# Editing a nanobody against a DUF1080 protein

The starting design is a nanobody of 125 residues: QVQLQESGGGLVQAGGSLRLSCAASGRTFRNSTMGWFRQAPGKEREFVATINGYRGDTYYTDSVKGRFTISRDNAKNTVYLQMNSLKPDDTAVYYCAAGNPWYYYLIPESKADYWGQGTQVTVSS

Its target is a DUF1080 domain-containing protein from Nitrososphaerota, or possibly one domain of it: MILTINNDDGFVNLFDGRDQEGWCMAGPGRFQIIKQERALESEDGMGLLWYTKKKYNDFILKIDWKVKRKNDNSGVFVRFSDPGNDPWIAVNTGYEIQIDDLALPEGRPVHKTGAIYGLAAPVTLASKPVGEWNTFEIKAIDQNYTVILNNKKVIPSFFGNRLTKGYIGIQNHDVDSHVSFKNIRIREL

All structures and binding effects here are computed, not measured. Numbering is sequential along each chain and follows no antibody scheme.

The nanobody engages the target with all three binding loops. In CDR1, T28 and R30 lean on target V175. In CDR2, Y54 rests against target G27, P28, P87 and W88. In CDR3, W102 nestles among target residues including M46, F77, V91 and H173. This design is the first running best, and each mutant is made from the running best and compared with it.

## Y54W, R55P and D113S

Would Y54W, R55P and D113S mature affinity? No, predicted affinity erodes sharply. Originally, Y54 hydrogen-bonds to target N85, R55 touches target D86, and D113 touches target P105. The mutant cannot be placed reliably, so its contacts cannot identify a culprit.

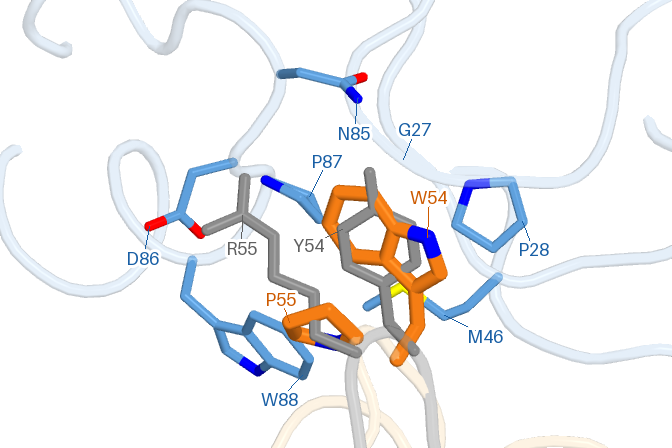
Y54W and R55P overlaid on the earlier pose near target N85 and D86, with old side chains gray, new ones orange and target residues blue. Only one of the repeated predictions is pictured each time, with dashes for its possible hydrogen bonds; the description keeps to bonds found in a majority of the models.

## Y54R, Y103W and D113P

Is binding up, down or flat after Y54R, Y103W and D113P? Far down, in the prediction. The edits remove the ring beside target P28 and the hydroxyl of Y103, a residue that hydrogen-bonds to target Y117. Either might matter, but no dependable pose emerges.

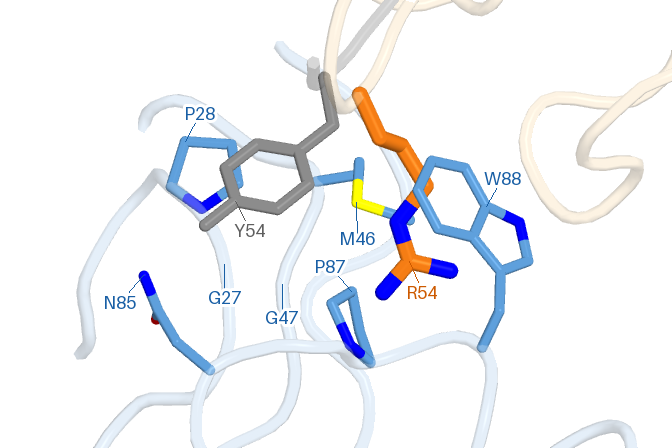
Y54R overlaid on the earlier pose near target P28, P87 and W88.

## Y54W, Y104R and D113S

Are Y54W, Y104R and D113S together enhancing, neutral or detrimental? Enhancing for predicted affinity, and all three enter the running best. W54 gives up tyrosine's hydrogen bonds but spreads across target G27, P28 and N85 through W88. In CDR3, R104 stays against target W88 and adds a salt bridge to target D86, while S113 still touches target P105. A broader ring and a charge pair plausibly help, though neither is isolated.

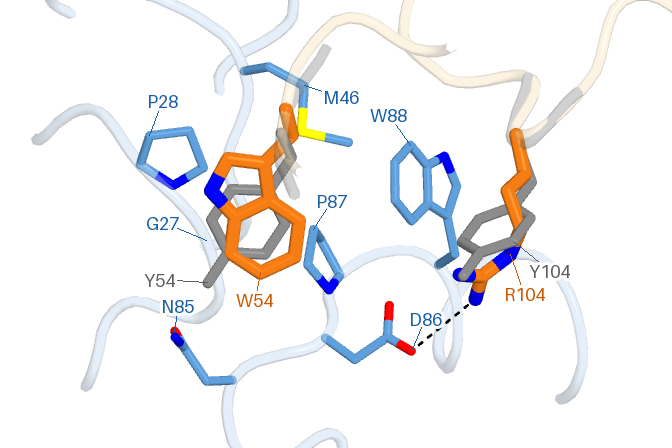
Y54W and Y104R beside target P28, D86 and W88.

## W54V, Y103M and S113Y

Tighter or looser binding after W54V, Y103M and S113Y? Much looser, as modelled, with no trustworthy pose. Valine probably covers less of target P28 and P87, and methionine is a poor replacement for Y103 as a hydrogen-bond partner of target Y117.

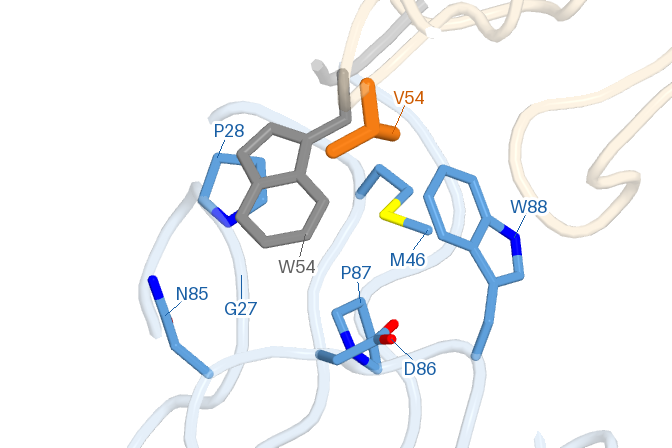
W54V overlaid on the earlier pose near target P28 and P87.

## R27H, W54M and N100I

Would you expect R27H, W54M and N100I to destabilise the complex? Yes, severe destabilisation is predicted. Histidine could ease the like-charge pairing of R27 with target R69, but W54's ring disappears and isoleucine cannot reproduce N100's hydrogen bond to target H173. The mutant's placement is too uncertain to weigh these effects.

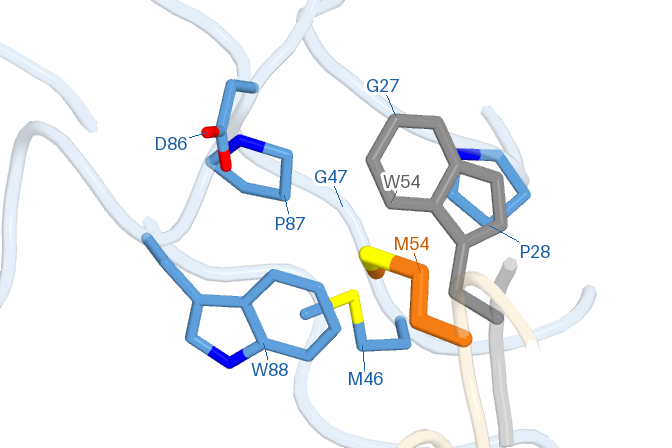
W54M overlaid on the earlier pose near target P28 and W88.

## R30Y, N100L and R104W

Do R30Y, N100L and R104W mature affinity? No, computed affinity falls steeply, and no convincing pose remains. R30 had rested on target V175. The other edits remove the polar partners of target H173 and D86, a plausible cost.

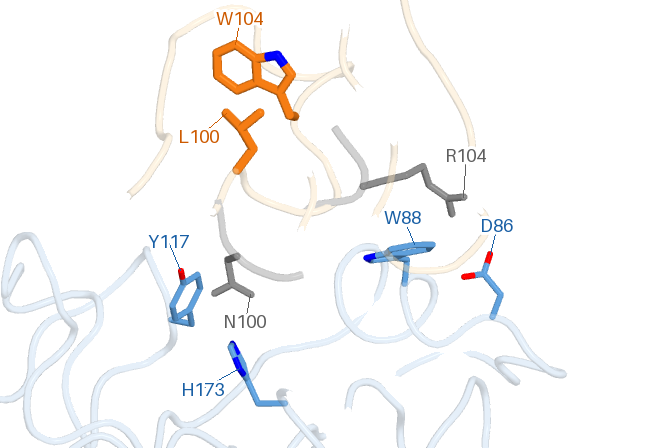
R104W and N100L overlaid on the earlier pose near target D86 and H173.

## N31M, N100L and P101F

Up, down or flat: binding after N31M, N100L and P101F? Predicted binding is far down. Beforehand, N31 hydrogen-bonds to the backbone of target M46, while N100 and P101 meet target H173. Bulkier, greasier side chains may fit poorly here, though their contacts cannot be read reliably.

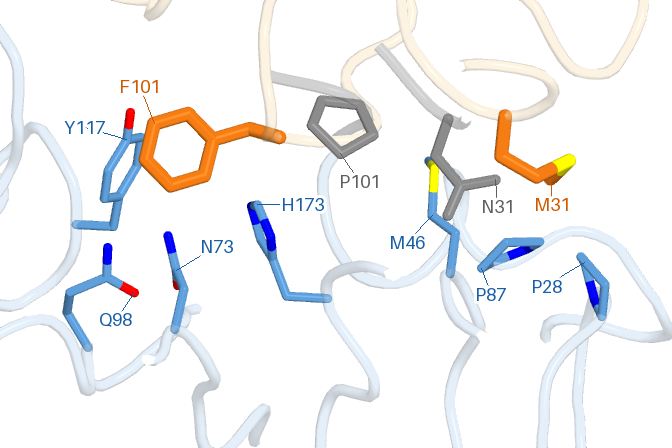
P101F and N31M with target M46 and H173.

## P101F, W102L and R104G

How would you classify P101F, W102L and R104G: enhancing, neutral or detrimental? Strongly detrimental to predicted affinity, leaving the pose in doubt. Leucine may underfill W102's pocket, and glycine cannot bridge to target D86, but the three edits cannot be separated.

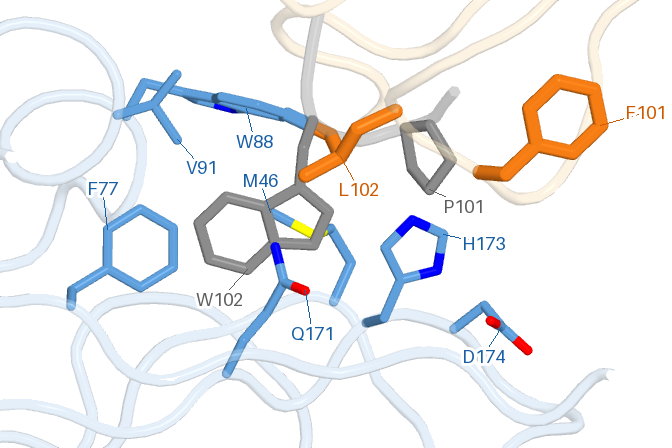
W102L and P101F with target F77, V91 and H173.

## R30S

Tighter or looser after R30S? Neither, really: predicted binding is about the same, so R30 stays. Serine only grazes target V175, where arginine rested, and binder S113 gains a hydrogen bond to target E106. The long side chain seems dispensable in this design.

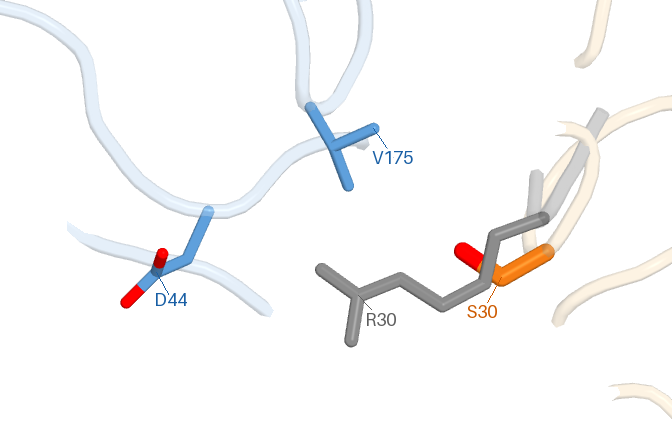
R30S near target D44 and V175.

## W54R

Would W54R destabilise the complex? Yes, the modelled complex is greatly destabilised, and the nanobody sits differently. R54 leaves target G27, P28 and P87, lying instead by target W88, V91 and Y117 with a salt bridge to target E96. This lone edit suggests that the proline-lined patch prefers a ring to a flexible, charged chain.

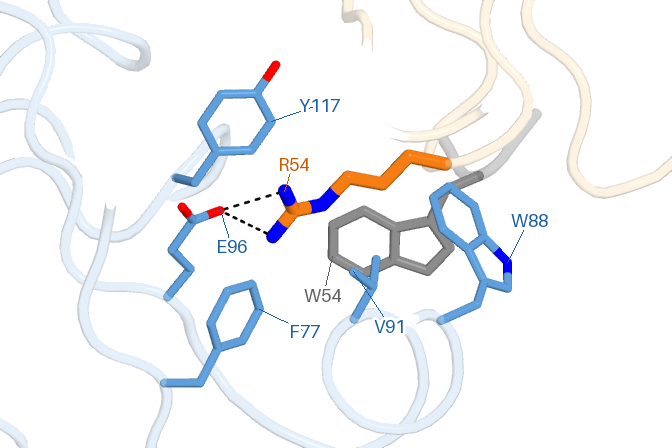
W54R near target E96 and Y117, with the old binder overlaid on the new pose.

## N31D

Is N31D an affinity-maturing change? Yes, predicted affinity improves, and D31 joins the running best. N31 hydrogen-bonded to the backbone of target M46, whereas D31 bonds to that of target V175 and touches target D174. Binder T28 and R30 also gain hydrogen bonds, to target D176 and the target D44 backbone respectively. Better seating of CDR1 may outweigh placing an acid among acids.

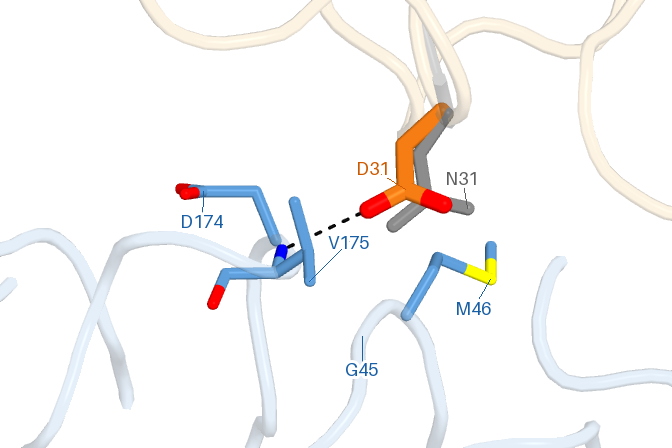
N31D near target M46, D174 and V175.

## R55P, N100D and I107N

Does binding go up, down or stay flat with R55P, N100D and I107N? Up, as computed, and the running best takes all three. P55 settles against target W88, which arginine only brushed. D100 keeps the hydrogen bond to target H173 and now also presses against it. Position 107 makes no lasting contact either way. Credit cannot be divided, but R55P's earlier appearance shows that a losing combination need not rule out its members.

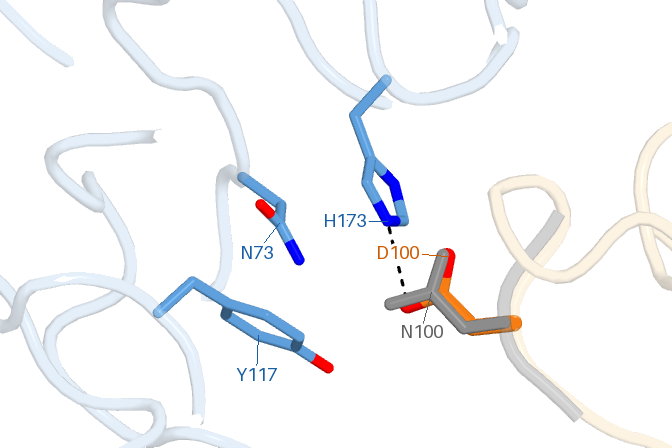
N100D near target N73, Y117 and H173.

## R30S, D31N and W54F

Enhancing, neutral or detrimental: R30S, D31N and W54F? Detrimental to predicted affinity. CDR1 loses its hydrogen bonds to target D44 and V175, and the smaller F54 no longer reaches target W88. Undoing N31D probably contributes.

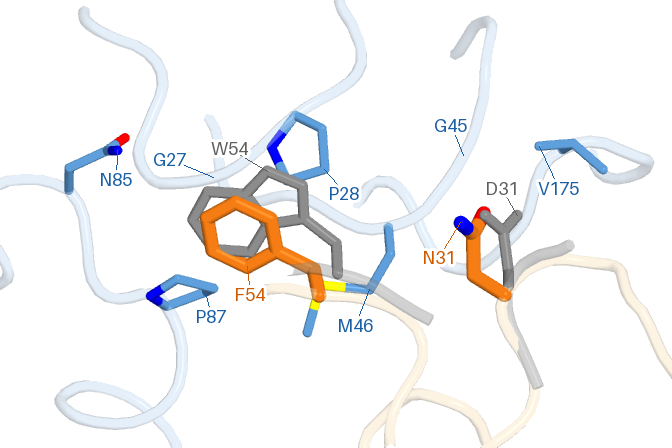
W54F and D31N near target P28, M46 and V175.

## Y103W

Is binding tighter or looser with Y103W? Looser, by prediction. Tyrosine's hydrogen bond to target Y117 gives way to glancing contacts with target W88 and Y117, and binder P55 slips off W88. The hydroxyl's placement seems more useful than extra ring area.

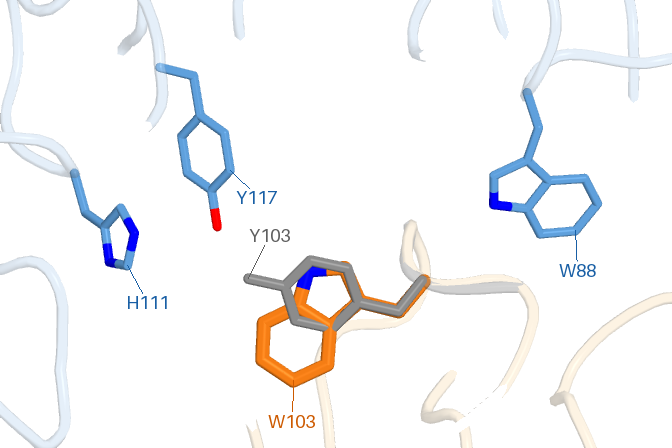
Y103W near target W88, H111 and Y117.

## T28S, P101K and Y114F

Should T28S, P101K and Y114F destabilise the complex? Yes, a large loss of stability is predicted. K101 leaves target H173 for target H111 and Y117, forming a salt bridge with the target's own D100. S28 loses threonine's hydrogen bonds to target D176, while F114 keeps tyrosine's contact with target P105. The new charge pair apparently cannot repay the disruption.

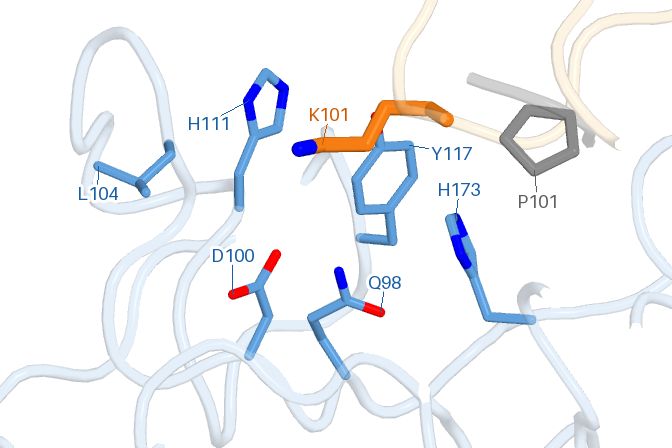
P101K near target D100, H111 and Y117, with the old binder overlaid on the new pose.

## W102F

Would W102F count as affinity maturation? No, predicted affinity stays about flat, and W102 is kept. Phenylalanine loses tryptophan's hydrogen bonds and its reach to target L48, F77 and P87, yet still meets target M46, V91 and H173. Binder P101 gains a backbone hydrogen bond to target W88, which may compensate.

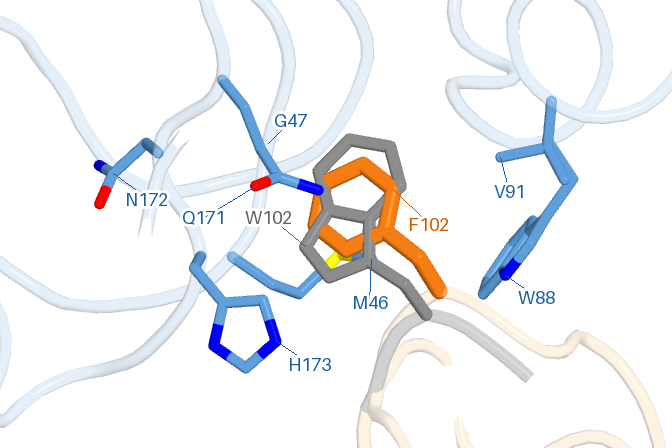
W102F among target M46, V91 and H173.

## W54Y, P101A and R104F

Up, down or flat after W54Y, P101A and R104F? Modelled binding is sharply down. Y54 retains only target G27 and P28, A101 loses target H173, and F104 finds no steady partner in place of target D86 and W88. These losses probably add up.

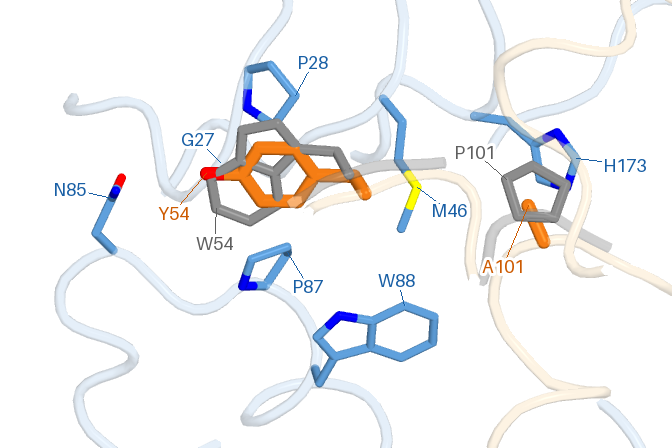
W54Y and P101A near target P28, W88 and H173.

## W54N, W102S and Y103M

Are W54N, W102S and Y103M enhancing, neutral or detrimental? Highly detrimental to predicted affinity, with no credible pose. Removing three aromatic side chains presumably uncovers target P28, empties the pocket by target V91 and leaves target Y117 without its partner.

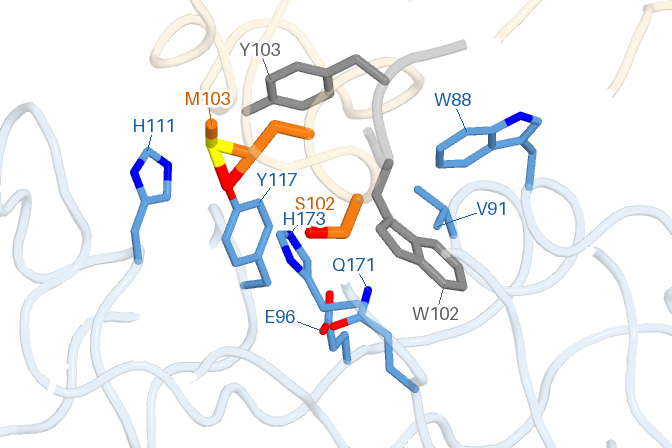
W102S and Y103M with target V91, Y117 and H173.

## The resulting design

The overall best carries N31D, Y54W, R55P, N100D, Y104R, I107N and D113S. It is predicted to bind far better than the start, through a confidently modelled interface.

Its sequence is: QVQLQESGGGLVQAGGSLRLSCAASGRTFRDSTMGWFRQAPGKEREFVATINGWPGDTYYTDSVKGRFTISRDNAKNTVYLQMNSLKPDDTAVYYCAAGDPWYRYLNPESKASYWGQGTQVTVSS

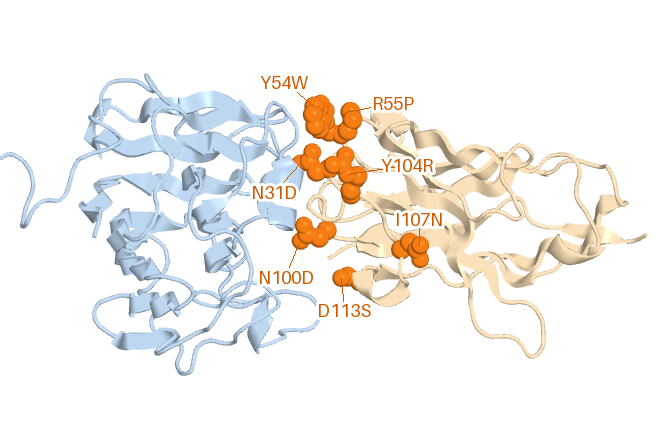
The final complex, with the target pale blue, the binder pale orange and side chains that differ from the start as orange spheres.

## What does this target want?

The predictions favor aromatic anchors surrounded by well-placed polar groups. Tryptophan at binder position 54 covers target P28, P87 and W88, while tryptophan or phenylalanine at 102 occupies the pocket by target M46 and V91.

Around these, they favor binder D31 for the backbone of target V175 and binder Y103 for target Y117, each supported by a single edit. Binder R104 facing target D86, binder P55 against target W88, and binder D100 and P101 beside target H173 have support only from combinations. Binder position 30 appears more forgiving.

The predictions argue against arginine at 54 and tryptophan at 103, and against combinations that shrink 54, make 100 hydrophobic, or replace P101 or R104. A new salt bridge appears to be a poor trade when it displaces established contacts.